The target is a phage tail protein, or possibly one domain of it.

Target sequence: MLTINTNGKVLELKFGLGELNAVDKALGLEIEKINLGEGFEMLVPKLQTANPLALAKIIPALTLNQPGRPKTEDEVLEVLKAVKEQFGSLQAFCDAVLNEMKHHFLTQDLVKDIEVTVPTQTTVQ

Starting binder sequence: SAFAFFKRRFIEILKRYLEEGMSKQEMKEELFPLLIEVYEEYKASEGEDEEYREKLKELARILFKAVYGPLSPEEAFKALEKMKD

Backbone model:
């Protein structure tokens, strides 16, 4: 499993259908209801480039039902800071996310051919 | 079985897209509730027959890729034909 430690809380990243649907909504265009899957198809590219604006949407989606879920812009910025401290960089975090997706049956086929270096997580409190 | 029922419904939706002028978005909107049903059945089947659970997982994977990409409707139909009942 993959976790973020922030403000004394532990946020587990989950890859169930509910969380993945939330990713689709968060990364999708909100100009009319255009299409299922258009947001979700951007997940892997955004992780590969470690796009901070995309991460600000992805992290709340993958933590959808957790008590410590970031809800405000300031809370999201605090989580991004915690991610940089814990993993060393946003890219290292994204590599960890891509590697974790290999272990979940809904996402494993999307990332099976992506080689990533799996960093040892560094916990910063 | 619930698996055979889900698989038949999936095939029927795909055929309506391939043969009856349904749009790709309309197909995905019909597949999405089916994906939820299969996923919920997989979760509810915890502790049951592992062969049954593996079939539900595979069906959910195909459904997910048909709804969210990158699996085309034609590829999904072929993948379903390869699945044993």
């Amino acid at each position: 499993m993959l976790t973020i430690n922030t403000n004394g809380k532990v946020l587990e990243l989950k890859f169930g259908l509910g969380e993945l649907n939330a990713v689709d909504k968060a990364l999708g265009l909100e100009i009319e209801k255009i299409n299922l899957g258009e947001g979700f198809e951007m997940l892997v590219p955004k992780l590969q480039t470690a796009n901070p604006l995309a991460l600000a949407k992805i992290i709340p989606a993958l933590t959808l039902n957790q008590p410590g879920r970031p809800k405000t812009e300031d809370e999201v910025l605090e989580v991004l800071k915690a991610v940089k401290e814990q993993f060393g960089s946003l890219q290292a975090f994204c590599d960890a996310v891509l590697n974790e997706m290999k272990h979940h049956f809904l996402t494993q086929d999307l990332v099976k051919d992506i080689e990533v270096t799996v960093p040892t997580q560094t916990t910063v409190q | 079985s619930a698996f055979a029922f889900f698989k038949r419904r999936f095939i029927e939706i795909l055929k309506r897209y391939l043969e009856e002028g349904m749009s790709k978005q309309e197909m995905k909107e019909e597949l999405f509730p089916l994906l939820i049903e299969v996923y919920e059945e997989y979760k509810a089947s915890e502790g049951e027959d592992e062969e049954y659970r593996e079939k539900l997982k595979e069906l959910a994977r195909i459904l997910f890729k048909a709804v969210y990409g990158p699996l085309s409707p034609e590829e999904a139909f072929k993948a379903l034909e390869k699945m044993k009942d």

Every structure and every effect on binding described here comes from computation, not experiment.

Carrying R61K, the binder is predicted to attach to the target more firmly. Arg61, in the binder's third helix, only rests against the target's Phe105. Lysine keeps that contact and adds a hydrogen bond to the target's Gln108 and a salt bridge with its Asp109. Both side chains are positive, so the gain probably comes from better placement of the charge. This variant becomes the parent sequence.

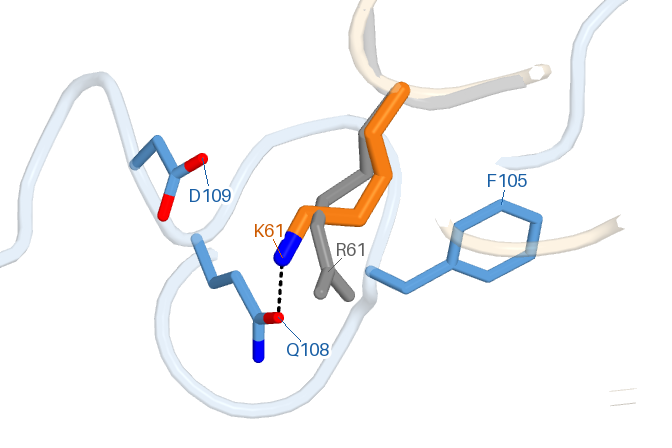
R61K beside the target's Phe105, Gln108 and Asp109, with the old side chain gray, the new one orange and target residues blue. Here and below, any dashes link polar atoms that lie close in one sampled model; some don't hold up in repeat predictions, and the text doesn't count them.

Here K28R+E29R+F64L sharply lowers predicted binding, and no reliable complex emerges. In the parent sequence, Lys28 of the second helix leans on the target's Leu36 and hydrogen bonds to its backbone, while Glu29 only grazes it. Phe64, in the third helix, nestles among the target's Leu17, Leu20, Phe40 and Leu106. Leucine may underfill that hollow, though the two arginines could also be responsible.

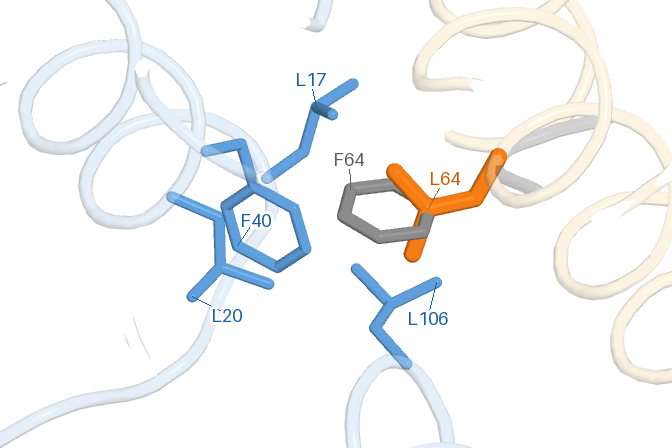
F64L, laid onto the earlier pose, among the target's Leu17, Leu20, Phe40 and Leu106.

It would seem that Y68S leaves predicted affinity far lower. The binder's Tyr68, at the end of the third helix, hydrogen bonds to the target's Asn21 and lies against Asp24, Gly37 and Phe40. Serine retains a hydroxyl but lacks the ring and its reach, which may be why the binder finds no dependable position.

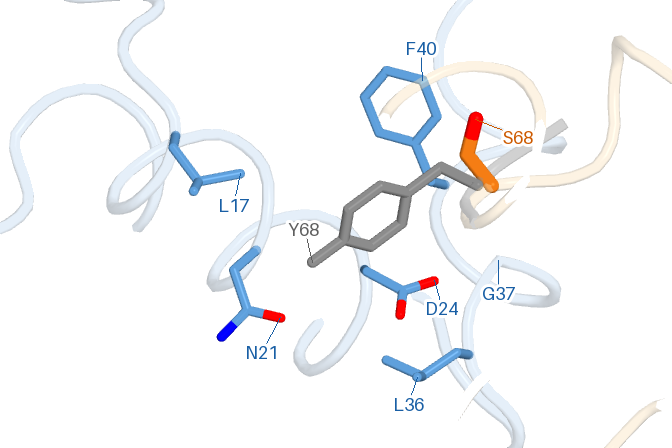
Y68S, laid onto the earlier pose, with the target's Asn21, Asp24, Gly37 and Phe40 among its neighbors.

With F64I+Y68F+P70L applied, modelled binding is greatly reduced and the placement becomes uncertain. Isoleucine removes the binder's ring at position 64, while phenylalanine at 68 lacks the hydroxyl that bonds to the target's Asn21. Leucine replaces a loop proline that just brushes the target's Leu110. The round cannot separate these effects.

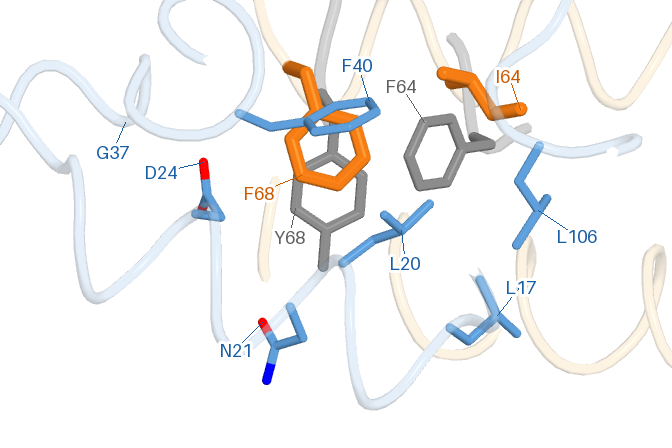
Y68F and F64I near the target's Leu17, Leu20, Asn21, Asp24, Phe40 and Leu106.

Carrying Q25L+E29I+K57L, the binder is expected to attach much less firmly, with no settled arrangement. In the parent sequence, Gln25 of the second helix meets the target's Asn35 and hydrogen bonds to the backbone of Leu36, which leucine's side chain cannot do. Glu29 is peripheral, and Lys57 of the third helix touches the target's Phe105. Making these polar positions greasy may cost both that bond and favorable contact with water.

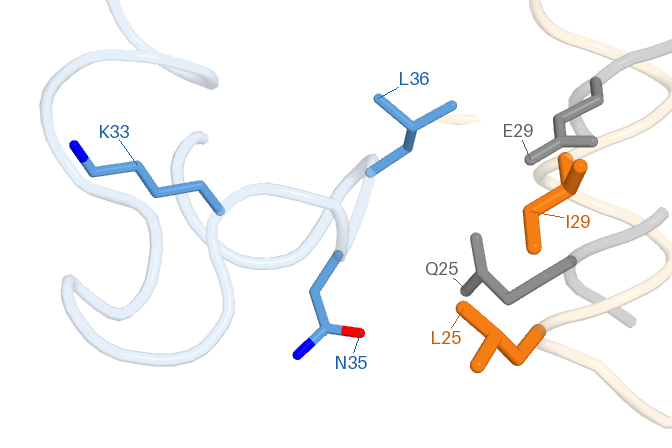
Q25L and E29I beside the target's Lys33, Asn35 and Leu36.

Here P70D steeply lowers computed binding and leaves the complex ill defined. The binder's Pro70 has only glancing contact with the target's Leu110, too little to explain the result. Proline restricts the backbone, so it may hold the loop after the third helix in a useful shape.

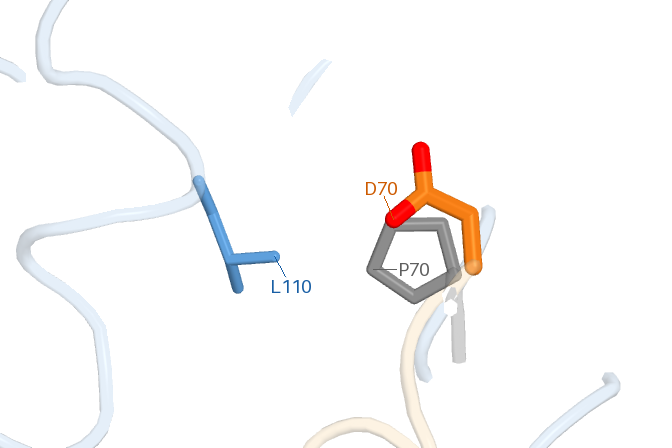
P70D, laid onto the earlier pose, near the target's Leu110.

It would seem that I36K+Y39E+A66S leaves modelled affinity much lower, without a credible binding position. Tyr39, in the binder's second helix, covers the target's Gly16, Leu17, Phe105 and Leu106 and hydrogen bonds to the Leu17 backbone. The binder's Ile36 only skims that leucine, and Ala66 makes no lasting contact. New charges beside this nonpolar surface are a plausible cause, though no substitution is isolated.

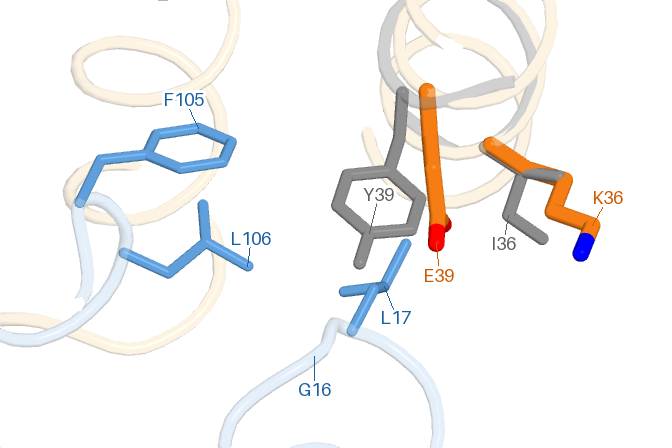
Y39E and I36K, laid onto the earlier pose, facing the target's Gly16, Leu17, Phe105 and Leu106.

With Y42R applied, predicted binding is severely reduced and no trustworthy complex forms. Tyr42, in the binder's second helix, sits against the target's Phe105. Arginine can also lie on an aromatic ring, but here its flexible, charged side chain appears a poor replacement for tyrosine.

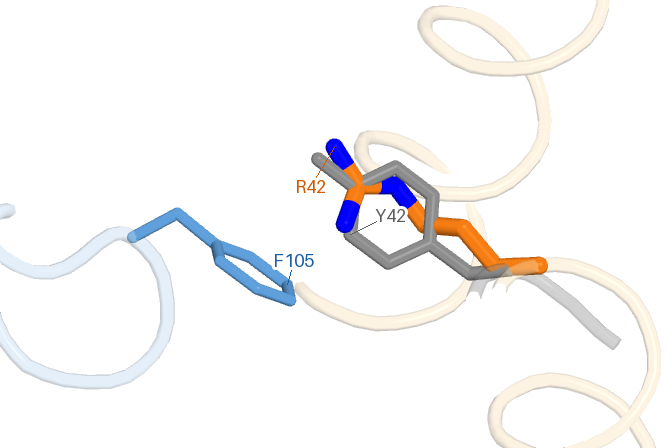
Y42R, laid onto the earlier pose, next to the target's Phe105.

Carrying F32P, the binder is predicted to hold on far less firmly, and its position is unresolved. The binder's Phe32 contacts the target's Asn21 and Leu36 from the middle of the second helix. Proline offers less surface and cannot donate a backbone hydrogen bond, so it probably distorts the helix too.

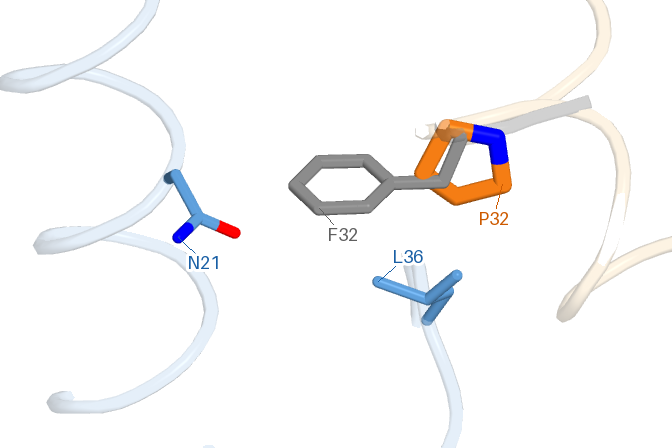
F32P, laid onto the earlier pose, beside the target's Asn21 and Leu36.

Here Y39F+K61I+F64V greatly lowers expected binding, with no convincing fit. The binder loses the Tyr39 hydroxyl, the likely partner of the target's Leu17 backbone, and the Lys61 amine that engages the target's Gln108 and Asp109. Valine also supplies much less bulk than Phe64. Any of these losses could matter.

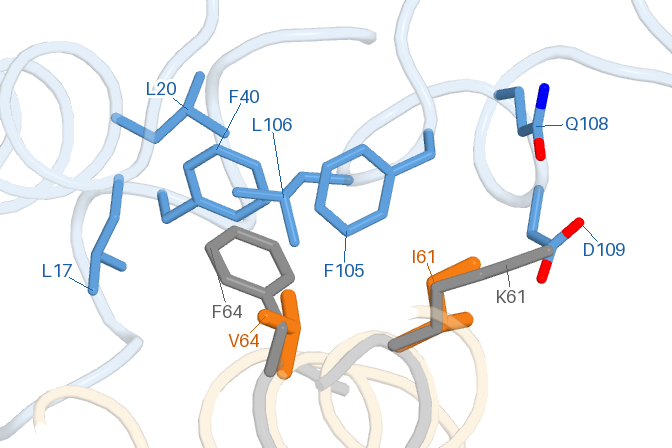
F64V and K61I, laid onto the earlier pose, near the target's Leu17, Phe40, Phe105, Gln108 and Asp109.

It would seem that F32L+A60L+G69M leaves predicted affinity higher. The binder's Leu32 keeps contact with the target's Leu36 but gives up Asn21. In the third helix, Leu60 presses on the target's Phe105, which alanine hardly reached. In the following loop, Met69 spans the target's Phe40, Glu41 and Leu110, where glycine only neared Leu110.

Elsewhere, the binder's Lys65 gains contact with the target's Leu110, and Pro70 with Glu41. The binder's Lys28 loses its hydrogen bond, and Tyr39 lets go of the target's Phe105 and Leu106. Broader nonpolar coverage probably outweighs these losses, although no single substitution can take the credit. All three pass into the new parent sequence.

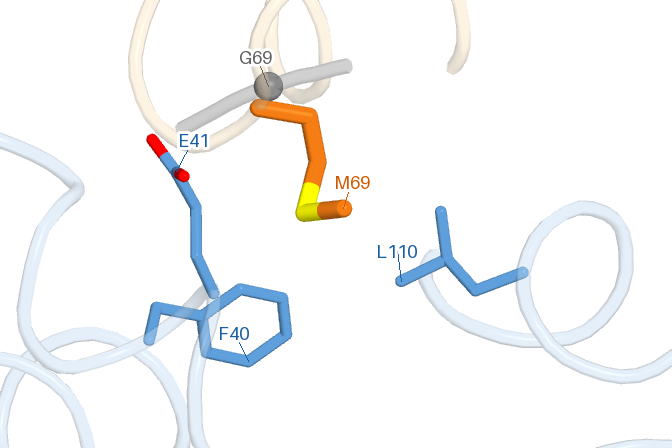
G69M beside the target's Phe40, Glu41 and Leu110.

With I36Y+V67I+M83I applied, computed binding is heavily reduced and the binder has no assured placement. Tyrosine adds bulk at the binder's position 36, on the fringe of the target's Leu17. Isoleucine enlarges the binder's Val67, which already meets the target's Leu36, while Met83 has no stable target contact. Crowding is possible, but its source is unclear.

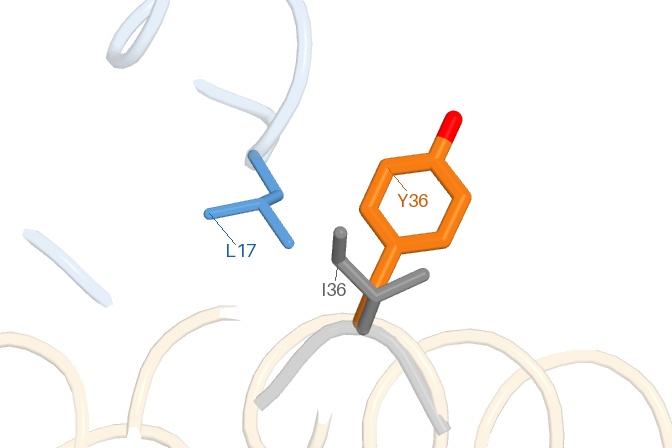
I36Y, laid onto the earlier pose, near the target's Leu17.

Carrying S23P+I36Y+L80A, the binder is expected to attach far less firmly. Its Tyr36 now lies against the target's Leu17, while positions 23, in a loop, and 80, in the fourth helix, stay clear of the target. However, the binder's Gln25, Leu32 and Lys65 lose their contacts with the target's Asn35, Leu36 and Leu110, respectively. One new contact seems to come with a wider disturbance. Tyr36 is shared with the previous round, which makes it a suspect without settling the matter.

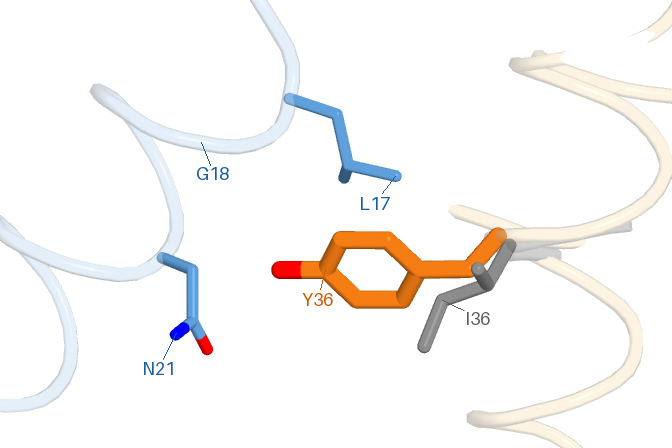
I36Y beside the target's Leu17, Gly18 and Asn21.

Here F64M markedly lowers predicted binding, and the complex can no longer be placed with confidence. This round isolates the binder's ring among the target's Leu17, Leu20, Phe40 and Leu106. Methionine is nonpolar but slender and flexible. Together with the leucine, isoleucine and valine variants, it suggests that this hollow needs a broad, flat side chain.

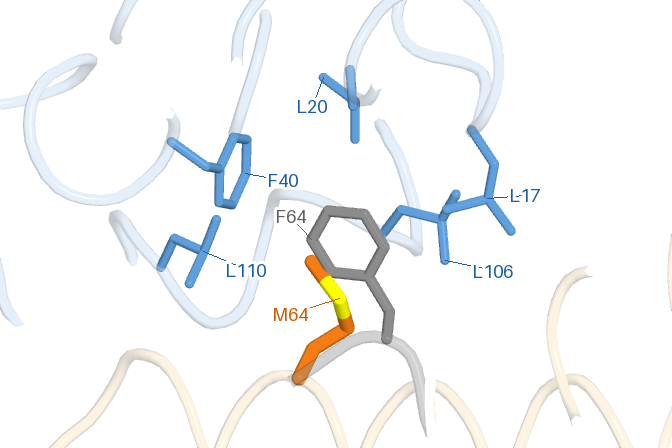
F64M among the target's Leu17, Leu20, Phe40, Leu106 and Leu110.

It would seem that Q25E+L32Y+K57D leaves computed affinity far lower, with no clear binding arrangement. The binder gains negative charges where Gln25 meets the target's Asn35 and Lys57 meets its Phe105. Tyrosine adds a hydroxyl near the target's Leu36, at a position that has accommodated both phenylalanine and leucine. These polar changes may suit the surface poorly, but their shares are unknown.

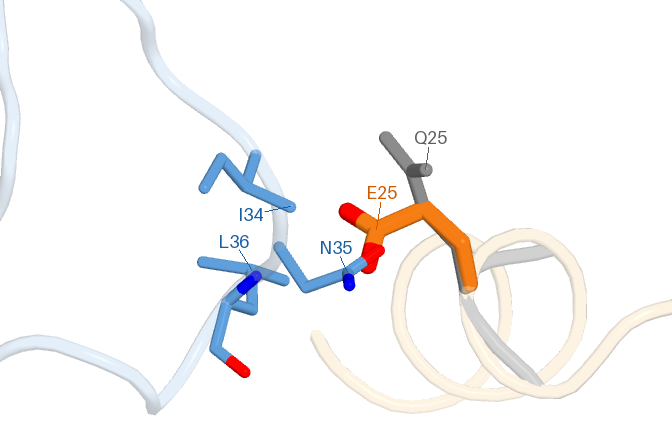
Q25E, laid onto the earlier pose, near the target's Ile34, Asn35 and Leu36.

With L31I applied, modelled binding is substantially reduced. Neither residue at this position in the binder's second helix touches the target consistently. Yet along that helix, Gln25, Leu32 and Tyr39 lose contact with the target's Asn35, Leu36 and Gly16, respectively. Isoleucine branches closer to the backbone and may shift how the helix sits within the binder.

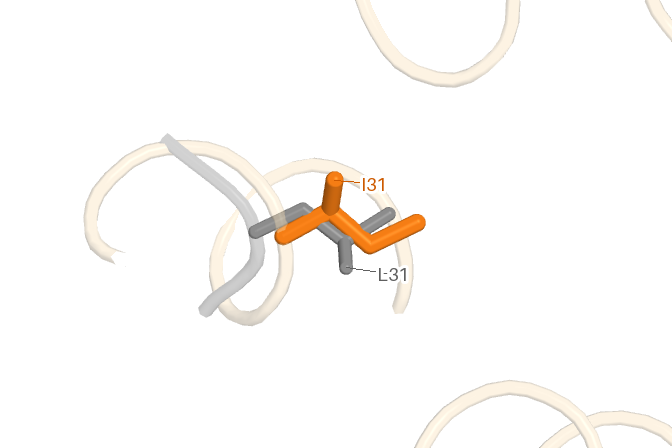
L31I, with no target residue close enough to be drawn.

Carrying Y39E, the binder is predicted to attach much less firmly. Its Glu39 still touches the target's Leu17, but loses both the hydrogen bond to that residue's backbone and the contact with Gly16. The binder's Lys65 also parts from the target's Leu110. With this substitution isolated, a carboxylate appears unable to replace tyrosine's combination of ring and hydroxyl.

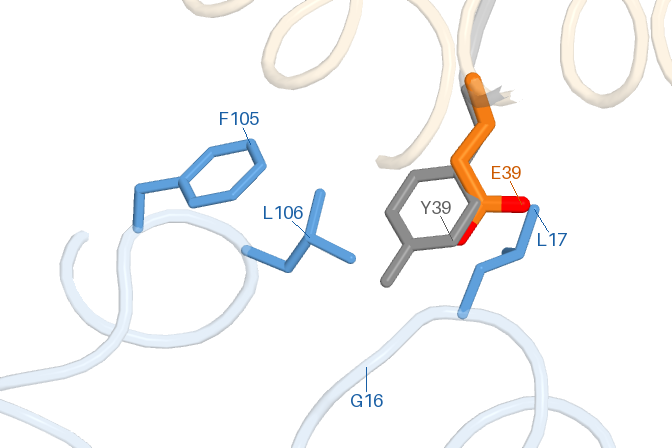
Y39E near the target's Gly16, Leu17, Phe105 and Leu106.

The best design overall carries F32L+A60L+R61K+G69M. It has a confidently modelled interface and is predicted to bind better than the starting binder.

Final binder sequence: SAFAFFKRRFIEILKRYLEEGMSKQEMKEELLPLLIEVYEEYKASEGEDEEYREKLKELLKILFKAVYMPLSPEEAFKALEKMKD

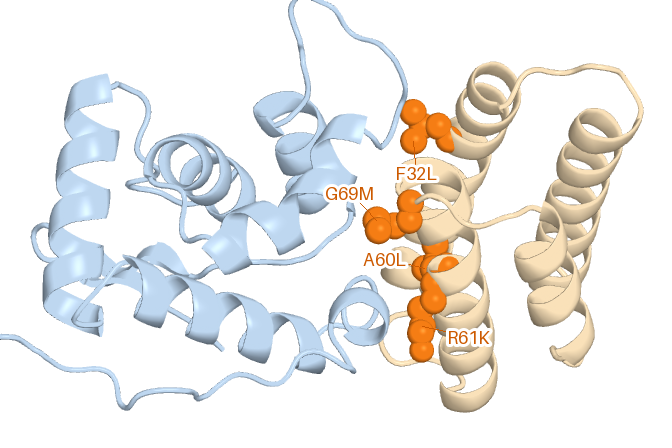
The whole final complex, with the target pale blue, the binder pale orange and side chains that differ from the start as orange spheres.

The predictions favor an interface built on the aromatic residues of the binder's second and third helices. Phe64 fills the hollow formed by the target's Leu17, Leu20, Phe40 and Leu106. Tyr68 and Tyr39 combine ring contact with hydrogen bonds to the target's Asn21 and Leu17 backbone, respectively, and Tyr42 covers its Phe105.

Around these, the predictions favor lysines at binder positions 61 and 65, facing the target's Gln108 and Asp109. In the final model, Lys61 keeps its hydrogen bond and Lys65 supplies the salt bridge. Leu32, Leu60 and Met69 are favored as a group, providing nonpolar contact with the target's Leu36, Phe105, Phe40 and Leu110.

The predictions disfavor smaller or charged replacements for the four aromatic anchors, proline within the second helix and, less certainly, tyrosine at position 36. They also favor keeping the binder's Leu31 and Pro70, which may help hold the contacting residues in place while touching the target little or not at all.